# Nanobody designs against an IPExxxVDY family protein from Psychroflexus

The target was an IPExxxVDY family protein from Psychroflexus, possibly a single domain of it.

Target sequence: MKKNKLVLEQVVSTDFLLIGINASTEMYQLAYYINKKVNINFKRAERDIDFYYANAIALYQWYEYYSKDLQSKVYFVANKSYSKETNMNSTGNLFAENNKEELKLRYLIPEFKNVDYFIKVEETTLDQINYKSLLFQLNTIKQISTAYQIDIQKLKTPENLIFY

Starting nanobody (VHH), numbered sequentially along the chain: QVKLQESGGGLVQPGESLTLSCAVSVRDFSDYALGWYRQAPGKQREMVASIFGDGLIDYLDSVKGRFTVSRDNTKNTVKLQMNSLKPEDTAIYYCNALDLDKPPNKRYWGQGTQVTVSS

The two are predicted to dock like this:
Amino acid sequence: MKKNKLVLEQVVSTDFLLIGINASTEMYQLAYYINKKVNINFKRAERDIDFYYANAIALYQWYEYYSKDLQSKVYFVANKSYSKETNMNSTGNLFAENNKEELKLRYLIPEFKNVDYFIKVEETTLDQINYKSLLFQLNTIKQISTAYQIDIQKLKTPENLIFY
Amino acid sequence: QVKLQESGGGLVQPGESLTLSCAVSVRDFSDYALGWYRQAPGKQREMVASIFGDGLIDYLDSVKGRFTVSRDNTKNTVKLQMNSLKPEDTAIYYCNALDLDKPPNKRYWGQGTQVTVSS
């Protein structure tokens, strides 16, 4: 029996906490309210997350904080962004003026289109963090409609939540 | 189905006290965050006090030191002790339960109880 493979799969599957947030406020305002309510001090990242699509680029806003208590990084990231699309007609359309800019709604994590923002806590498991305390605090923020734990086993593209 | 029933509201004079109580009909009461919200005429509903577990408590700033929220997990009740009441505390007070164990963490509301502080 290959016990080493099973152990590695368990470690990878439980190495971060993911929280989905529904809120209609601007992201910078929400970061302010979270910082006031929760013992976290999110700072705006210097560069957005560049996400390349076949004919478009979307930029996702994000914030970061290092928690000394958890000895890990905490991220606050937008799931939604608009991208500029270049409409490539079929062969034969050489005029740039026939291409109209279109704004297309893109998702950092497309399988969770209902989520407006994520909070990610690195290098922790559900039994190593009192995540219900964090959920309690987030859900007392007036501007948050709901905040809930996301089962990371349902992620199809977890690599999209790797931040530098 | 989750049902919440408030009691204990009434008319009092400034400086007096009231105790609100809420009976919550759920199976896993300890998994819920419980709280009190209030709504004055013409205003939006606001959180007054919330409690989860043994010691996670949050208060509206204007009621800190005057109001105390508590829960009894054996009777499935949450209480709000309101001391030093002021006319601005006049509102309908609603009991709230939030299921933190099951996404998407649905909220449940009682029908409300009137608190009136006459000057």
């Amino acid at each position: 029996m290959k016990k080493n493979k099973l152990v590695l799969e368990q470690v990878v599957s439980t190495d971060f906490l993911l929280i989905g947030i529904n809120a209609s406020t601007e992201m910078y305002q929400l970061a302010y309210y979270i910082n006031k309510k929760v013992n976290i001090n999110f700072k705006r990242a210097e560069r957005d997350i560049d996400f390349y699509y076949a004919n478009a680029i979307a930029l996702y806003q994000w914030y970061e904080y290092y928690s000394k208590d958890l000895q890990s990084k905490v991220y606050f990231v937008a799931n939604k962004s608009y991208s500029k699309e270049t409409n490539m007609n079929s062969t034969g359309n050489l005029f740039a003026e026939n291409n109209k800019e279109e704004l297309k709604l893109r998702y950092l994590i497309p399988e969770f289109k209902n989520v407006d923002y994520f909070i990610k806590v690195e290098e922790t498991t559900l039994d190593q963090i009192n995540y219900k305390s964090l959920l309690f605090q987030l859900n007392t923020i007036k501007q948050i409609s709901t905040a809930y734990q996301i089962d990371i086993q349902k992620l199809k593209t977890p690599e999209n939540l790797i931040f530098y | 189905q989750v049902k919440l029933q408030e009691s204990g509201g009434g008319l009092v004079q400034p400086g007096e006290s009231l105790t609100l109580s809420c009976a919550v009909s759920v199976r896993d009461f300890s998994d819920y965050a419980l709280g009190w919200y209030r709504q004055a005429p013409g205003k939006q509903r606001e959180m007054v006090a919330s409690i989860f577990g043994d010691g996670l408590i949050d208060y509206l700033d204007s009621v800190k030191g005057r109001f105390t929220v508590s829960r009894d997990n054996t009777k499935n009740t949450v209480k709000l002790q309101m001391n030093s009441l002021k006319p601005e505390d006049t509102a309908i007070y609603y009991c709230n339960a939030l299921d933190l164990d099951k996404p998407p963490n649905k909220r449940y509301w009682g029908q409300g109880t009137q608190v009136t502080v006459s000057s």

All structures and binding effects described here were predicted by computation, and none was measured.

(1) The first candidate changed phenylalanine 52 to aspartate in the binder's CDR2, and the modelled interaction became much weaker. In the parent sequence (the best design so far), Phe52 lay against Lys132 and Phe136 on a target helix. The candidate had no reliable binding pose. Although aspartate could in principle pair with the lysine, losing the ring and placing a charge beside Phe136 probably cost more.

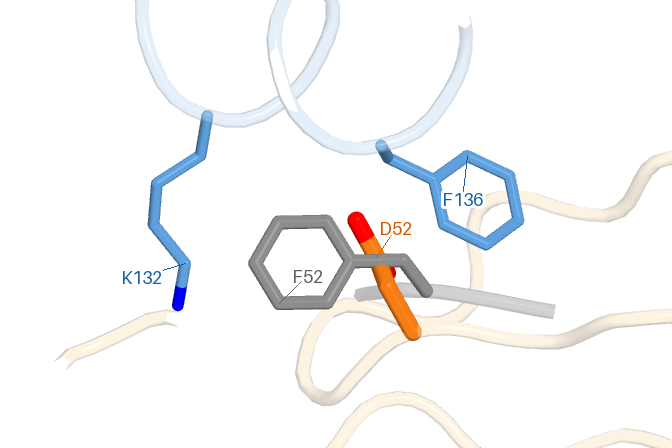
Phenylalanine 52 to aspartate near target Lys132 and Phe136, with the old side chain in gray, the new one in orange and target residues in blue. Each close-up shows one of several predicted models, with close polar atoms joined by dashes; the discussion ignores those that don't recur across predictions.

(2) Changing leucine 98 to valine in CDR3 was strongly disfavored by the calculation. Leu98 had rested against Asn139 of the target helix, whereas the valine variant could not be placed with confidence. Valine is also nonpolar, but it is shorter and branches closer to the backbone, so it may have failed to fill the same space.

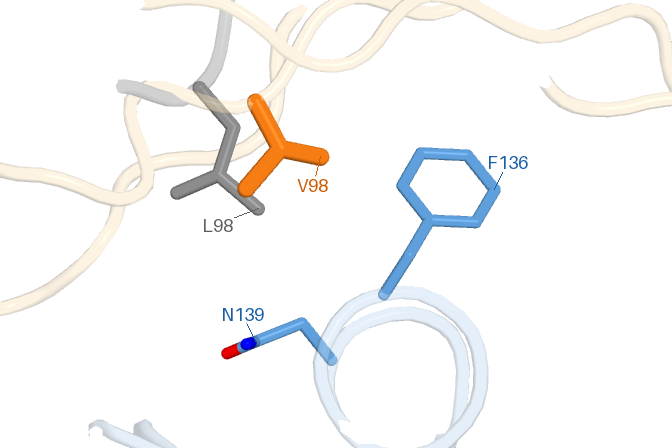
Leucine 98 to valine, with target Phe136 and Asn139.

(3) With leucine 98 to threonine, the modelled interaction was again far weaker. No dependable pose emerged. Threonine resembles valine in shape, and its hydroxyl could have offered a hydrogen bond to target Asn139. That option evidently did not compensate for the loss of leucine's packing.

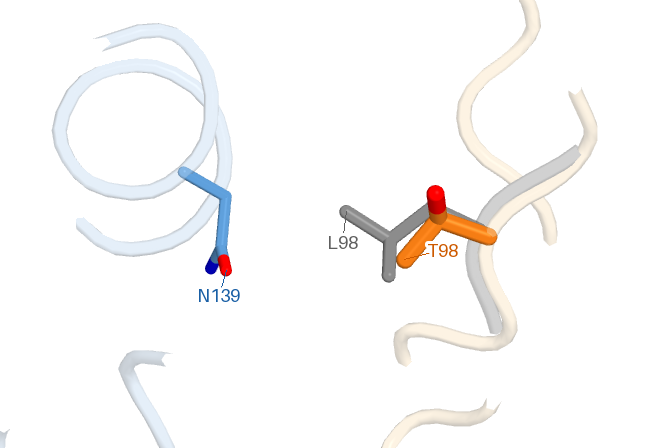
Leucine 98 to threonine, overlaid on the parent's pose beside target Asn139.

(4) The edit of aspartate 58 to leucine, in CDR2, greatly weakened the modelled interaction. Asp58 had formed a salt bridge with target Lys37 and a hydrogen bond with target Thr140, and leucine can make neither. With the pose uncertain, the loss of these bonds could not be separated from a poor fit of the larger side chain.

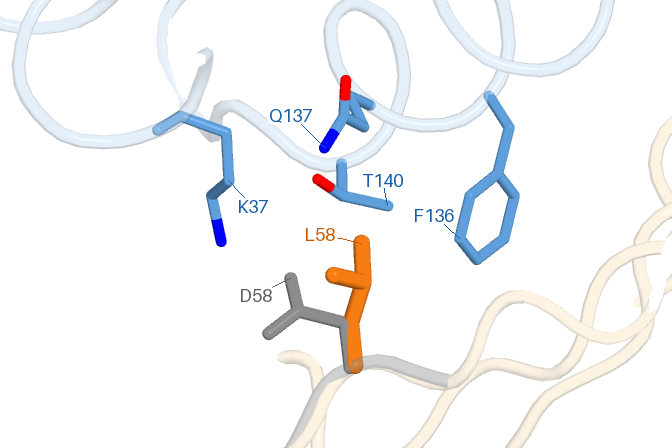
Aspartate 58 to leucine, overlaid on the parent's pose near target Lys37, Phe136, Gln137 and Thr140.

(5) Aspartate 101 to valine, in CDR3, was heavily disfavored by the calculation. The aspartate had made a salt bridge with target Lys132, and no trustworthy complex was obtained without it. A small hydrocarbon side chain probably left the lysine's positive charge without a partner.

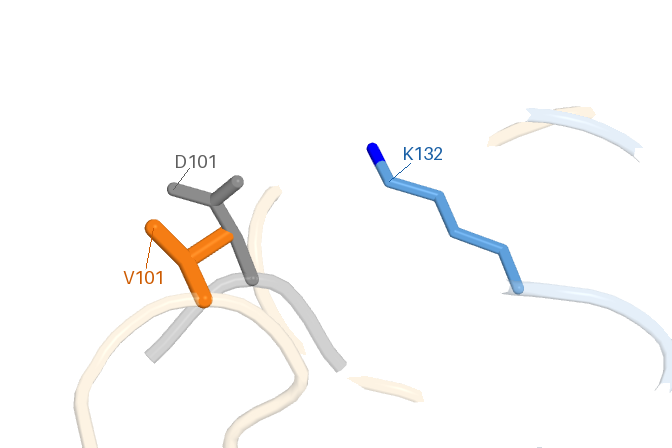
Aspartate 101 to valine, with target Lys132.

(6) This candidate combined phenylalanine 52 to aspartate with asparagine 105 to serine in CDR3, and its modelled interaction was much weaker. In the parent, Phe52 had contacted target Lys132 and Phe136, while Asn105 lay against Tyr148 on a target strand. The binding pose became unreliable. Since Asp52 alone had done the same, the result showed only that serine did not rescue it.

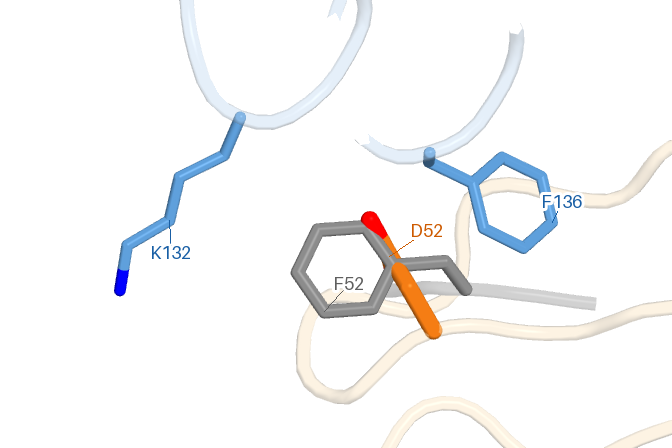
Phenylalanine 52 to aspartate, with target Lys132 and Phe136.

(7) Aspartate 58 to tyrosine, paired with proline 104 to isoleucine in CDR3, was disfavored by a wide margin in the calculation. Asp58 had bonded to target Lys37 and Thr140, and the backbone of Pro104 had hydrogen-bonded to target Thr146. No well-defined pose replaced that arrangement. Tyrosine may have been too bulky, or removing proline may have loosened the loop, but the two effects could not be told apart.

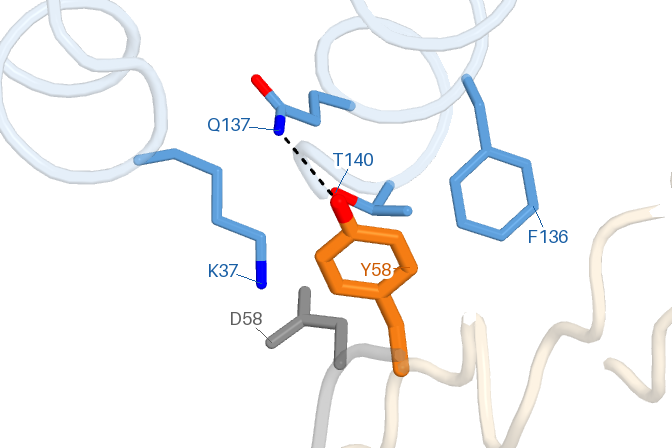
Aspartate 58 to tyrosine, with target Lys37, Phe136, Gln137 and Thr140.

(8) When CDR2 was edited from serine 50 to leucine, the modelled interaction weakened sharply. Ser50 had sat against target Phe136, as had binder Ala33, Phe52, Leu56 and Leu100. The candidate's placement was uncertain. Leucine ordinarily suits an aromatic neighbor, so the likely problem was a lack of room around this already enclosed ring.

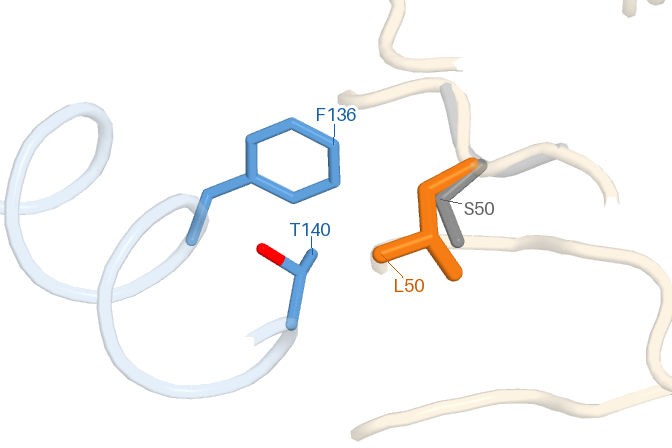
Serine 50 to leucine, overlaid on the parent's pose near target Phe136 and Thr140.

(9) The calculation strongly disfavored leucine 98 to tyrosine. The contact of Leu98 with target Asn139 gave way to no credible pose. A large aromatic side chain thus fared as poorly as the smaller valine and threonine, suggesting that the site required something close to leucine's size and shape.

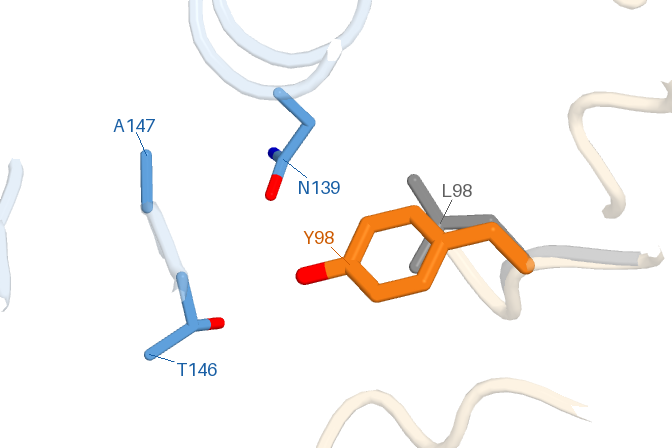
Leucine 98 to tyrosine, overlaid on the parent's pose near target Asn139, Thr146 and Ala147.

(10) Isoleucine 51 to lysine, in CDR2, made the modelled interaction stronger. Both side chains only grazed target Phe136, so the direct contacts did not explain the gain. An indirect effect on the loop was possible. Lys51 was carried forward into the new parent sequence.

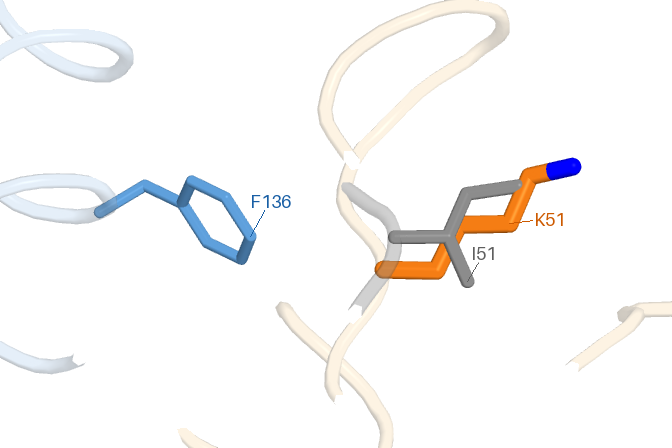
Isoleucine 51 to lysine, with target Phe136.

(11) Aspartate 58 to valine, together with proline 103 to arginine in CDR3, was favored by the calculation. Position 58 gave up its salt bridge to target Lys37 and its hydrogen bond to Thr140, but valine still lay against Thr140 and now also met Phe136. Pro103 had rested on target Gln149 in this parent, and arginine kept that contact while adding a hydrogen bond. Nearby, binder Pro104 gained contact with target Tyr148, and binder Asn105 moved its hydrogen bond from the backbone of target Gln149 to that of Ala147.

The salt bridge to Lys37 was therefore dispensable in this setting. Compact valine may have fitted where leucine and tyrosine had not, although those were tested without Lys51 or Arg103. Neither edit could be credited alone, and both entered the parent sequence.

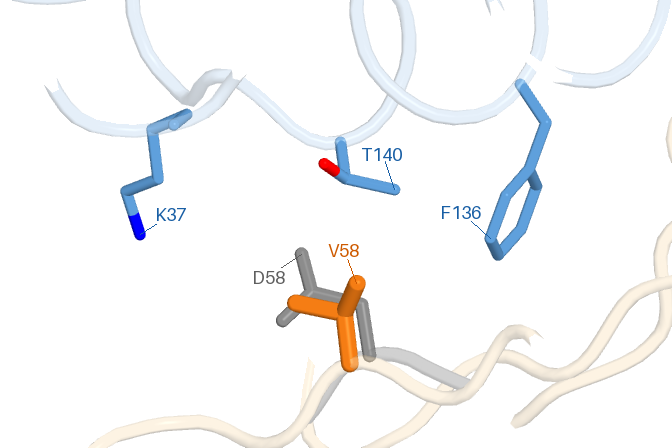
Aspartate 58 to valine, with target Lys37, Phe136 and Thr140.

(12) After the edit of aspartate 101 to glutamate, the modelled interaction was far weaker. Asp101 had remained paired with target Lys132, but the glutamate variant yielded no reliable pose despite keeping the charge. Taken with the valine result at this position, this suggested that the salt bridge, or the loop presenting it, depended on aspartate's short reach as well as its charge.

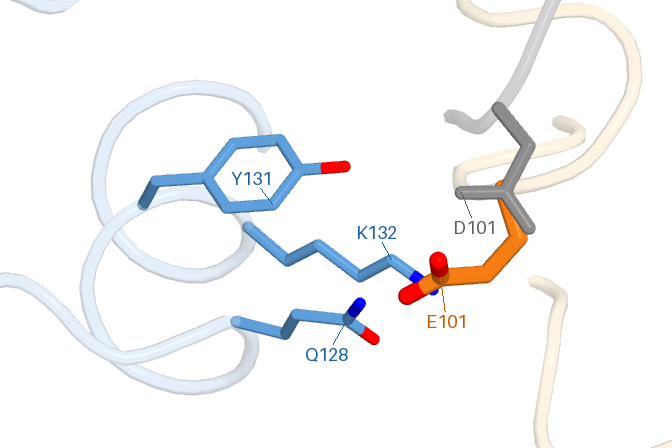
Aspartate 101 to glutamate, overlaid on the parent's pose near target Gln128, Tyr131 and Lys132.

(13) Leucine 98 to valine, retested in the updated parent sequence, was once more strongly disfavored by the calculation. Leu98 had still lain against target Asn139, and shortening it again left the pose unresolved. The gains elsewhere had apparently not relaxed the need for leucine's shape.

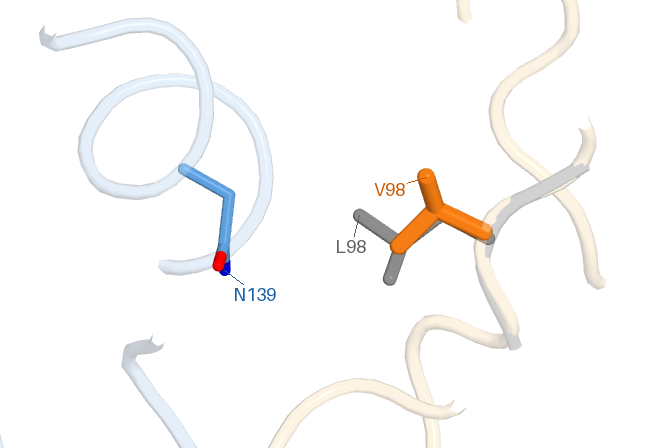
Leucine 98 to valine, overlaid on the updated parent's pose beside target Asn139.

(14) With asparagine 105 to valine, the modelled interaction grew stronger. Asn105 had hydrogen-bonded to the backbone of target Ala147 and leaned on Tyr148. Valine lost the bond but kept the contact with the ring. A nonpolar side chain plausibly suited that aromatic surface better, and it costs less to remove from water than an amide. Val105 was retained in the parent sequence.

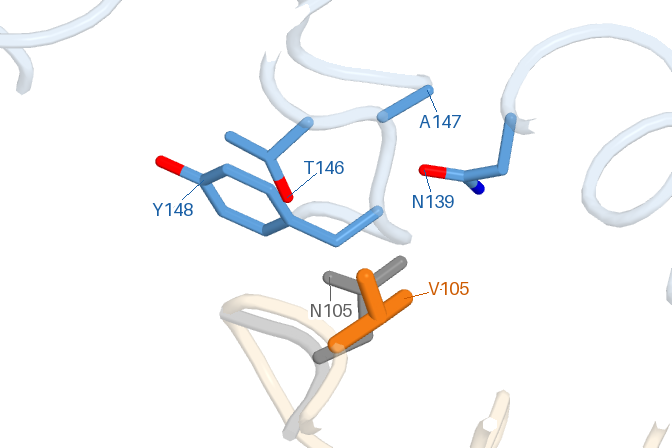
Asparagine 105 to valine, with target Asn139, Thr146, Ala147 and Tyr148.

(15) Phenylalanine 52 to arginine left the modelled interaction much weaker. In this parent, the ring had spanned target Lys132, Ser133 and Phe136, and with arginine no convincing pose was found. Repulsion from Lys132 may have contributed. However, both a negative and a positive replacement had now been disfavored, which pointed to lost aromatic packing as the shared cause.

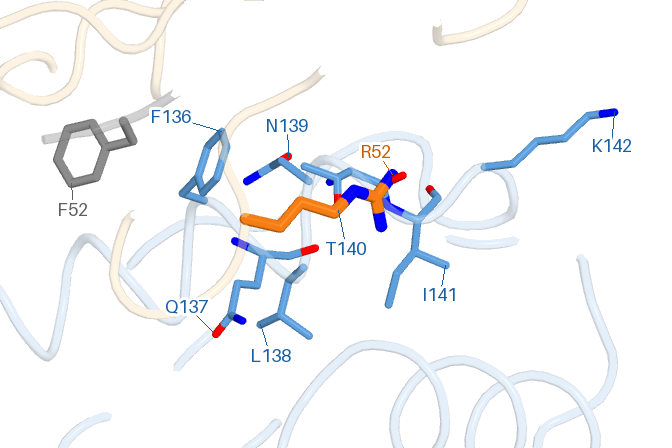
Phenylalanine 52 to arginine, overlaid on the parent's pose near target residues Phe136 through Lys142.

(16) The edit of leucine 56 to isoleucine, in CDR2, left the modelled interaction essentially unchanged. Leu56 had touched target Ser133, Phe136 and Gln137, and isoleucine kept the contacts with Ser133 and Phe136 only. The contact with Gln137 therefore seemed to matter little. The parent sequence kept its leucine.

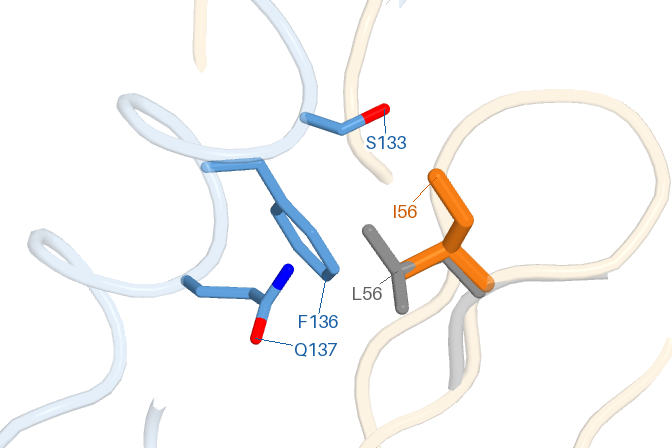
Leucine 56 to isoleucine, with target Ser133, Phe136 and Gln137.

The best design overall was candidate 14, which carried isoleucine 51 to lysine, aspartate 58 to valine, proline 103 to arginine and asparagine 105 to valine. Its interface was predicted with confidence, and its modelled interaction was far stronger than that of the starting nanobody.

Final sequence: QVKLQESGGGLVQPGESLTLSCAVSVRDFSDYALGWYRQAPGKQREMVASKFGDGLIVYLDSVKGRFTVSRDNTKNTVKLQMNSLKPEDTAIYYCNALDLDKRPVKRYWGQGTQVTVSS

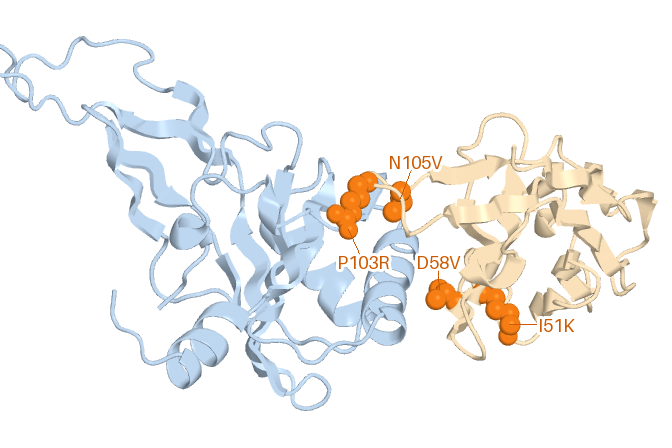
The final complex, with the target in pale blue, the binder in pale orange and the side chains that differ from the start as orange spheres.

Taken together, the predictions favored a close, largely nonpolar fit around Phe136 on the target helix, supplied by binder Ala33, Ser50, Phe52, Leu56, Val58 and Leu100. The preferred side chains were a small one at position 50, an aromatic ring at 52 and either leucine or isoleucine at 56. Along the same helix, the calculation favored aspartate at 101 opposite target Lys132 and leucine at 98 against target Asn139. Binder Arg107 also hydrogen-bonded to the backbone of Asn139, although it was never varied, nor were Ala33 and Leu100.

On the target strand, the predictions favored nonpolar contact with Tyr148, made by binder Pro104 and Val105. Binder Arg103 added a hydrogen bond to target Gln149, but it was supported only jointly with Val58. Lys51 was favored for reasons the contacts did not reveal.

The calculation argued against a charge at binder position 52, added bulk at 50, smaller or aromatic replacements at 98, and a longer or uncharged side chain at 101. Leucine at 58 was also disfavored in the starting sequence. Polar bonds were not equally valuable in these models: the design improved while giving up those of Asp58 and Asn105, whereas both replacements of Asp101 were strongly disfavored.